Tuning a nanobody against a halobacterial cupin domain

A glutamate sits among hydrophobic side chains and histidines at this site, an acid in otherwise rather greasy company. The target is a cupin domain-containing protein from Halobacteria, possibly just one domain of it, and the binder is a 126-residue nanobody. Every structure and binding effect described here is computed, and none is measured.

Target sequence: MNTDQDDTQMFDQGIIHVDSGESVTRHVHRYSGETFYGLEGEGEIVVDGEAVPCHADEHLVFIPPGVPHYPRNPDDADGTFRAMFVHSPAIINGDTYTVDEDGNLIDGEK

Starting nanobody: QVQLQESGGGLVQAGGSLRLSCAASERTSGRYMMGWFRQGPGKEREFAAAISSNGGSTYYADSVKGRFTISRDNDKNTVYLQMNSLKPDDTAVYYCAASTYDYGNGNGGPYGFNYWGQGTQVTVSS

Modelled complex:
């Protein structure tokens, strides 16, 4: 079995884009940590219920595996929220699941 | 808000081709990774293909590699799935999807899709 294909990369990375007043669905990474660095706007990463600032050129945010989190762009923020993200290791099948405010699995997303 | 509407589904003979389209709202043009998922009879929804916001990266499930091609035209806010060499096992409802996570590398295709269309039926007869 070749396990060094795309599924087992040391990290993945990209950009998130969140419009004013919107949020990414609350989720948990089972295996990967996630880092955010703010690129634009005054967004936040809500980490285990606590809003952590992720403002352009000011903040790095790290979320360990197992910790519920989601990016959001507050209603009163001007413009879009953009941030670079990195998962380490890269996300694999079975890593990511969505949860409600109590930490219960939400049906329909994997 | 992201709004997605699939079209182009239908009945096609095995070995044939079909092109699906996904019309996306103005706000998704060039902003989101876009993808196609499918759900066959009695099966769970599965990933088929994804394309980065600028079209620079594409991702395919092993079951469709070499037969399906995803593309996008950001000027028209449209994502396409060209399906060639169709098999009865490709019979499914095909869903267009969008993700706020615009991956530059890695396994971005199967994970993190937050917005979904209503689906279009593709039926491949033998």
């Amino acid at each position: 079995m070749n396990t060094d294909q795309d599924d087992t990369q040391m990290f993945d990375q990209g950009i998130i884009h969140v419009d004013s007043g919107e949020s990414v669905t609350r989720h948990v990474h089972r295996y990967s940590g996630e880092t955010f660095y703010g690129l634009e706007g005054e967004g936040e990463i809500v980490v285990d219920g606590e809003a952590v600032p992720c403002h352009a050129d000011e903040h790095l945010v790290f979320i360990p595996p197992g910790v519920p989190h989601y990016p959001r762009n507050p209603d009163d923020a001007d413009g879009t929220f953009r941030a670079m993200f990195v998962h380490s290791p890269a996300i694999i099948n079975g890593d990511t699941y969505t949860v409600d405010e109590d930490g219960n699995l939400i049906d329909g997303e994997k | 808000q992201v709004q997605l509407q699939e079209s182009g589904g239908g009945l096609v003979q095995a070995g044939g081709s079909l092109r699906l389209s996904c019309a996306a709202s103005e706000r998704t043009s060039g902003r989101y990774m876009m993808g196609w998922f499918r759900q066959g009879p009695g099966k769970e929804r599965e990933f088929a293909a994804a394309i980065s916001s600028n079209g620079g990266s594409t991702y395919y499930a092993d079951s469709v590699k070499g037969r399906f091609t995803i593309s996008r035209d950001n000027d028209k806010n449209t994502v396409y799935l060209q399906m060639n060499s169709l098999k009865p096992d490709d019979t499914a409802v095909y869903y267009c999807a969008a993700s706020t996570y615009d991956y530059g590398n890695g396994n971005g295709g199967p994970y993190g899709f937050n917005y979904w269309g209503q689906g279009t039926q593709v039926t491949v007869s033998s």

Numbering runs sequentially along each chain and follows no antibody scheme. The glutamate is target E34, and in the starting model it hydrogen bonds to binder Y101 in CDR3. That loop lies along a target strand, with the backbones of binder T100, D102 and G104 bonded to those of target H17, I15 and Q13. Each round mutates the current lead, at first the starting nanobody. All mutations are in the binder.

Round 1 is Y32K, in CDR1, where the tyrosine only grazes target H17 and D19. Predicted binding of this variant is far weaker than that of the current lead. The model cannot place it reliably, although a lysine might seem to suit D19. So light a contact does not explain the loss; the ring may support the binder's own loops.

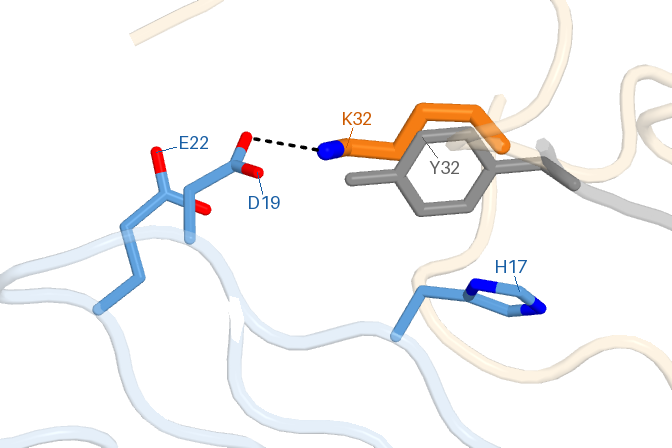
Y32K near target H17, D19 and E22, with the old side chain gray, the new one orange and target residues blue. Each close-up shows one of several predicted models, with close polar atoms joined by dashes; the description keeps to bonds found in a majority of the models.

Round 2 combines D102W+Y103L+N105D. D102 pairs with the backbone of target I15, Y103 rests against target D12, F85 and H87, and N105 lies against D12 while bonding to the backbone of F11 and Q13. The result is likely a far poorer binder, with no dependable pose. Added bulk, a lost ring and a new acid beside D12 are all plausible causes, and the round cannot separate them.

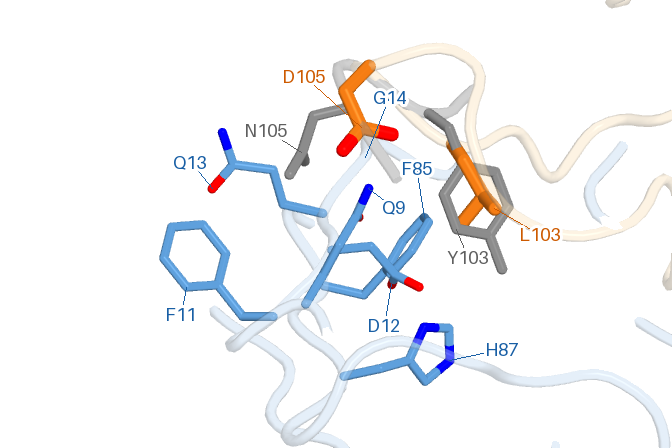
Y103L and N105D with target Q9, F11, D12, Q13, G14, F85 and H87.

Round 3 tests Y103R alone, replacing the ring that meets target D12, F85 and H87. Modelled binding is impaired. The arginine forms a salt bridge with D12 and still reaches F85, but gives up H87. The pose shifts: binder Y101 trades target H87 for H27, and binder T100 loses target V24. A charge pair apparently does not make up for the ring's fit.

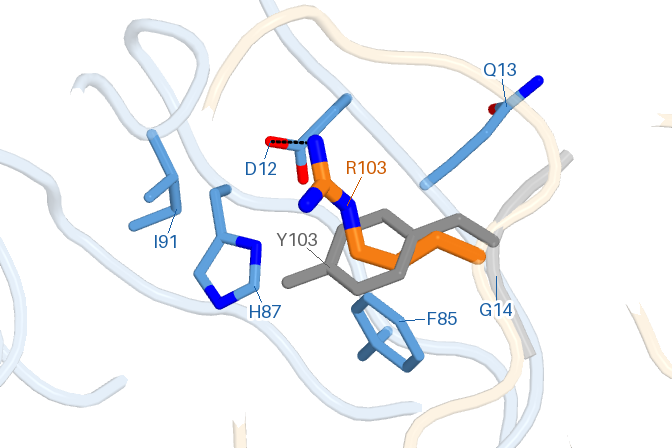
Y103R with target D12, Q13, G14, F85, H87 and I91.

Round 4 is Y101D. Besides bonding to target E34, this tyrosine nestles among I16, V24, F36, F85 and H87. The variant's computed binding is far weaker than the current lead's, and no convincing complex emerges. Aspartate is probably too short to fill the pocket, and it would bring negative charge to hydrophobic walls and to another acid.

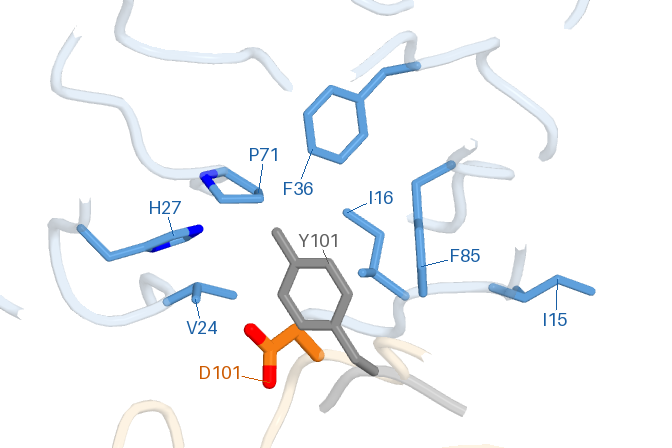
Y101D with target I15, I16, V24, H27, F36, P71 and F85.

Round 5 makes D102N, at a residue that engages target I15 through backbone alone. This is likely a far poorer binder, and its placement is uncertain. Asparagine is nearly the same size and offers the same backbone, so the contacts give no explanation. The carboxylate may help hold CDR3 in shape.

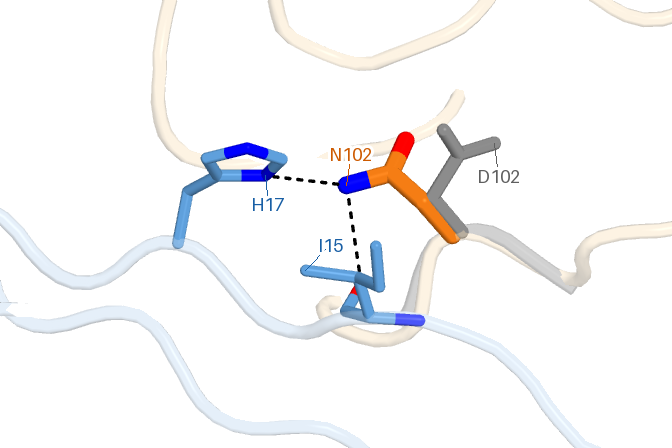
D102N beside target I15 and H17.

Round 6 brings Y101L to the tyrosine that fills the pocket and bonds to target E34. Predicted binding is severely impaired, with no trustworthy pose. Leucine is hydrophobic but shorter, branched and without a hydroxyl, which suggests that greasiness alone does not satisfy this pocket.

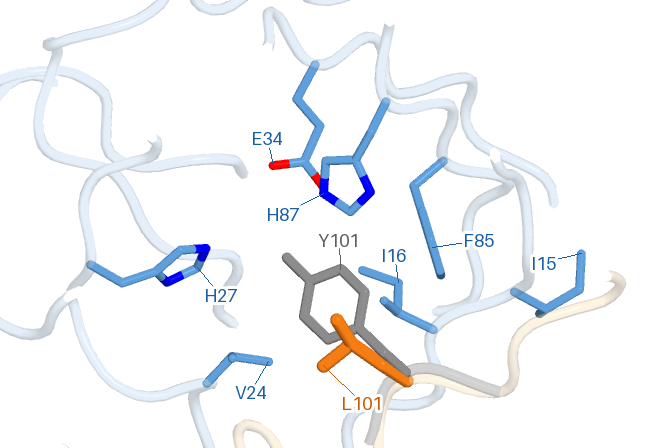
Y101L with target I15, I16, V24, H27, E34, F85 and H87.

Round 7 is Y32V, again removing the ring that brushes target H17 and D19. Binding is expected to be far weaker than the current lead's, and the model settles on no pose. With both a long cation and a small hydrophobe faring badly, the loss of the tyrosine itself is the likelier cause.

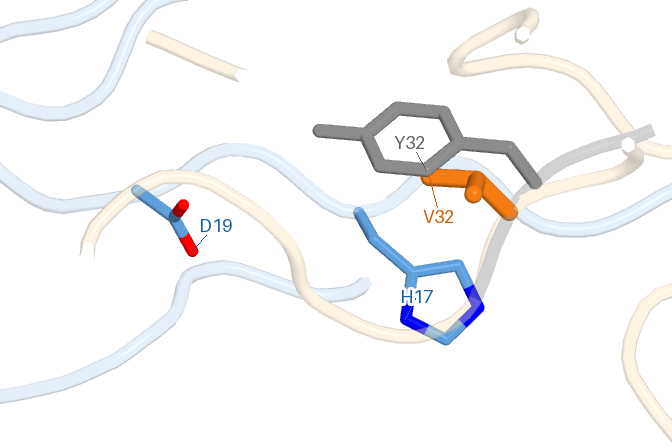
Y32V beside target H17 and D19.

Round 8 combines Y103F+G104V+Y115N. Y103 lies against target D12, F85 and H87, G104 pairs with the backbone of Q13, and Y115 skims E22. The variant is likely a better binder, and it becomes the current lead. F103 keeps the tyrosine's partners, V104 keeps the backbone bond and adds side-chain contact with Q13, and N115 has no lasting contact. As the pose shifts, binder Y32 gains a hydrogen bond to target D19 and binder T100 settles against H17, though binder E26 comes near the like charge of D19. Valine favors extended backbone and may steady the strand pairing, but this round cannot credit any one mutation.

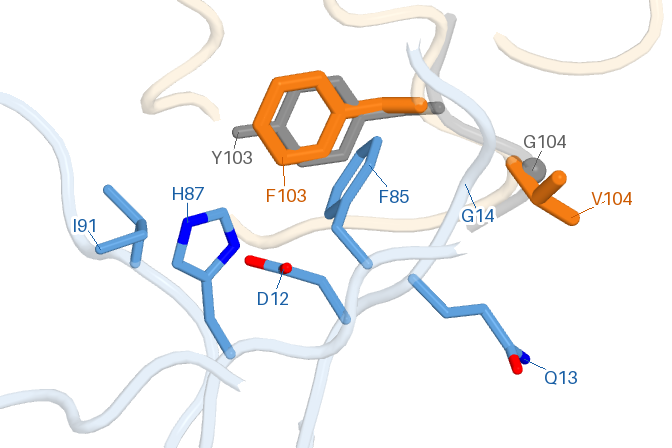
Y103F and G104V with target D12, Q13, G14, F85, H87 and I91.

Round 9 tries D102V in this new background, where D102 still pairs with the backbone of target I15. Computed binding is badly impaired, and the complex is not reliably placed. Even a strand-friendly residue does not substitute, which again hints at a role for the aspartate side chain that the target contacts do not reveal.

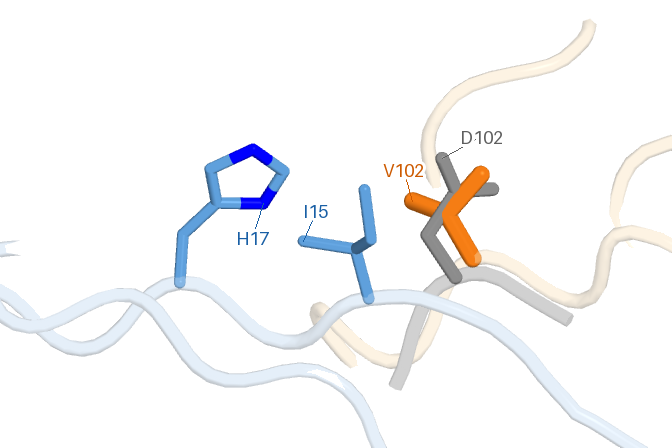
D102V beside target I15 and H17.

Round 10 is Y101T+G106D+N114L. In the current lead, Y101 also reaches target H27 and P71, the G106 backbone bonds to Q9, and N114 bonds to T25. Predicted binding is far weaker, without a credible pose. A small residue at 101 fits the earlier losses there, but losing glycine's flexibility or the bond to T25 could also contribute.

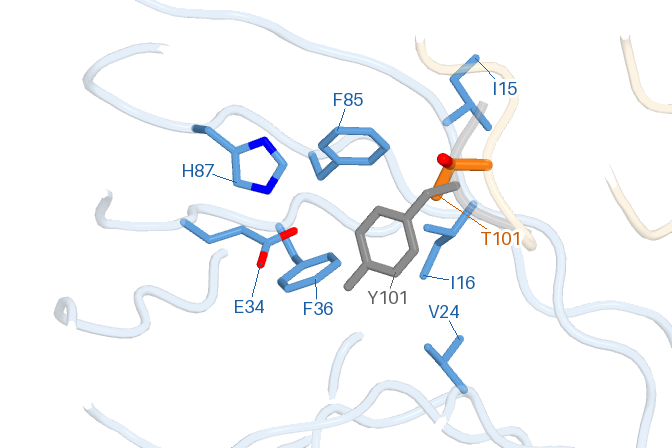
Y101T with target I15, I16, V24, E34, F36, F85 and H87.

Round 11 joins S57I+Y101F+G109R. S57, in CDR2, grazes target N2, Y101 occupies its pocket, and G109 lightly meets target I91 and N93. This is likely a far poorer binder, with no settled pose. Phenylalanine keeps the ring but cannot bond to target E34. That may matter, though the two bulkier residues arriving with it leave the hydroxyl's worth unproven.

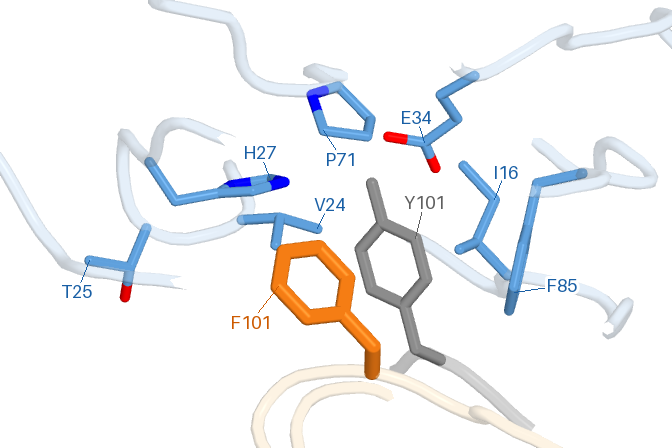
Y101F with target I16, V24, T25, H27, E34, P71 and F85.

Round 12 is F103L+N105P+G106H. F103 sits against target D12, F85 and H87, N105 bonds to Q9 and the backbone of F11 and Q13, and G106 also bonds to Q9. Modelled binding is heavily impaired, and the model finds no firm placement. Proline cannot donate asparagine's hydrogen bonds, but the lost ring or lost glycine may be equally responsible.

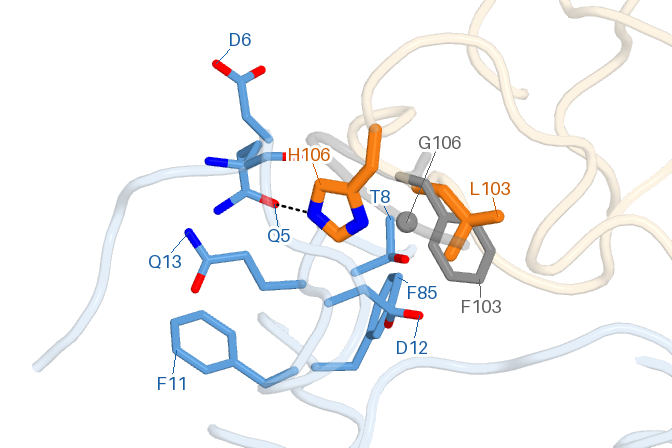
F103L and G106H with target Q5, D6, T8, F11, D12, Q13 and F85.

Round 13 makes D102E+F103M+G108L. D102 pairs with target I15, F103 covers D12, F85 and H87, and G108 just reaches Q5 and N93. The variant's expected binding is far weaker than the current lead's, and its pose is undetermined. Keeping the charge at 102 does not rescue this combination, though glutamate itself cannot be singled out.

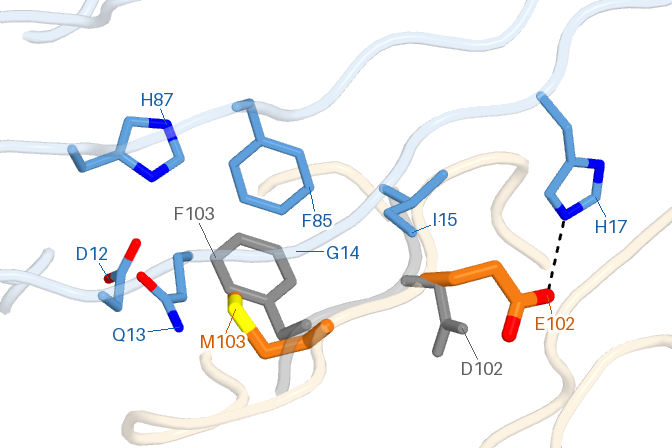
F103M and D102E with target D12, Q13, G14, I15, H17, F85 and H87.

Round 14 tests Y101M alone, replacing the ring that spans the pocket and bonds to target E34. It is likely a poorer binder. Methionine retains only I16 and F85, and the bond to E34 is gone. In CDR1, the backbones of binder G30 and R31 gain bonds to target H17, and R31 forms a salt bridge with D19 while Y32 loses its bond there. A flexible chain may adapt better than leucine's, but it seems to fill too little of the pocket.

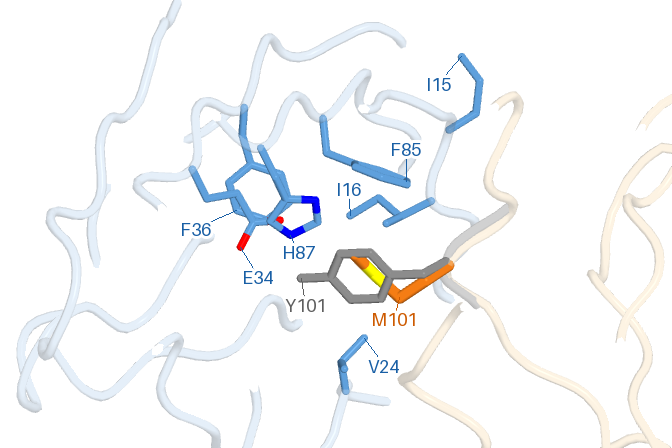
Y101M with target I15, I16, V24, E34, F36, F85 and H87.

Round 15 is R31T+Y32D+F103L. R31 and Y32 both lean on target H17, Y32 bonds to D19, and F103 meets D12, F85 and H87. Predicted binding is greatly impaired, with no reliable pose. Removing a positive charge and adding an acid near D19 could be repulsive, and both aromatic rings are lost too, so the cause remains open.

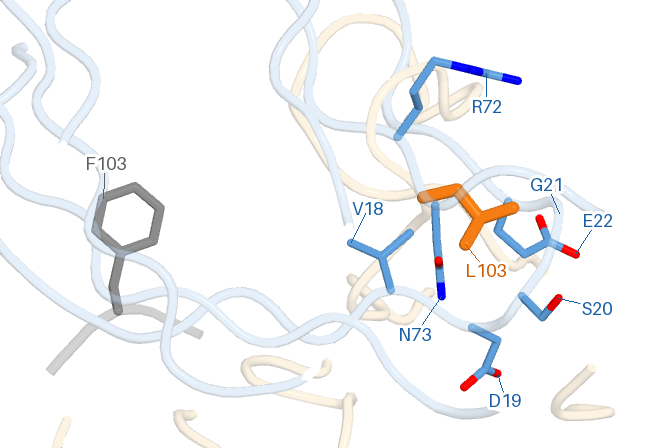
F103L, with the variant laid onto the earlier design's pose and target V18, D19, S20, G21, E22, R72 and N73 drawn.

Round 16 is F103Y, returning a hydroxyl to the ring against target D12, F85 and H87. Computed binding is weaker than the current lead's. The tyrosine keeps the same partners, but binder Y32 loses its bond to target D19 and binder Y101 loses F36, while binder E26 moves away from D19. This isolates a preference for phenylalanine in this background. Perhaps the hydroxyl nudges the loop out of its best seating.

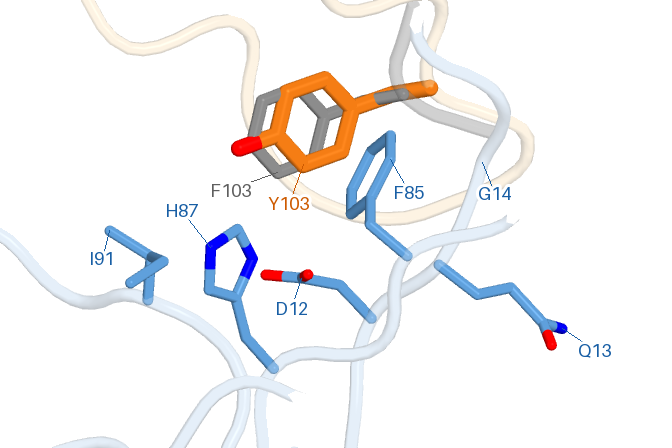
F103Y with target D12, Q13, G14, F85, H87 and I91.

Round 17 is G109P, at a glycine in faint contact with target I91 and N93. The variant is likely a better binder, and it becomes the current lead. Proline rests against N93, and neighboring binder G108 gains a backbone bond with I91. Binder W116 now meets target K110, and the like-charge approach of binder E26 to target D19 disappears, although another arises between binder R45 and K110. Proline plausibly stiffens this glycine-rich stretch in a shape that suits the target loop.

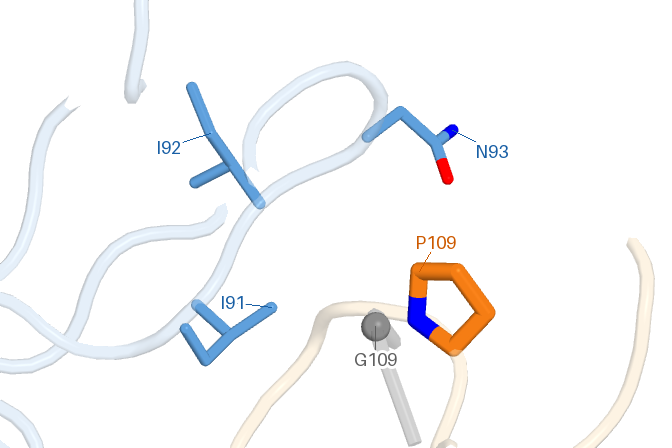
G109P with target I91, I92 and N93.

The best design overall carries Y103F+G104V+G109P+Y115N. It is predicted to bind far better than the starting nanobody, and its modelled interface is moderately confident.

Final nanobody: QVQLQESGGGLVQAGGSLRLSCAASERTSGRYMMGWFRQGPGKEREFAAAISSNGGSTYYADSVKGRFTISRDNDKNTVYLQMNSLKPDDTAVYYCAASTYDFVNGNGPPYGFNNWGQGTQVTVSS

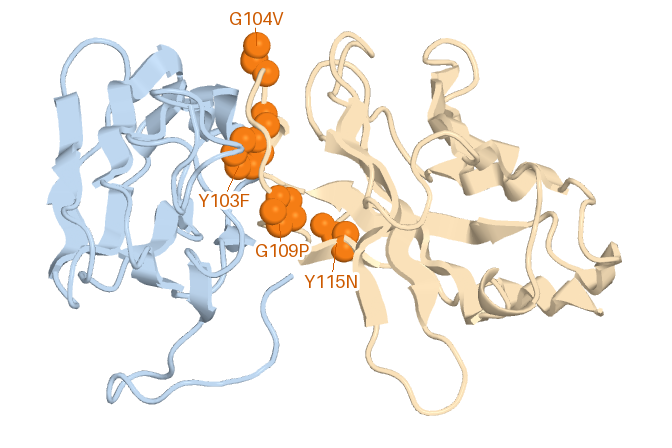
The whole final complex, with the target pale blue, the binder pale orange and side chains that differ from the start as orange spheres.

The predictions favor a CDR3 that pairs its backbone with target Q13, I15 and H17 and presents aromatic rings to the neighboring surface. Binder position 101 does best as tyrosine, filling the pocket around target I16, V24, F36, F85 and H87 and bonding to E34. Position 103 prefers phenylalanine against D12, F85 and H87, and position 109 prefers proline to glycine beside N93. Aspartate at 102 and tyrosine at 32 are worth keeping, even though their side chains seemed to offer the target little at the start. Valine at 104 and asparagine at 115 belong to the best design but are never tested alone, and the polar contacts of binder N105 and G106 near target Q9 are only ever disturbed in combinations.

The predictions argue against smaller or non-aromatic residues at 101, even conservative changes at 102, and trading the rings at 32 or 103 for positive charges, however inviting the nearby target acids look.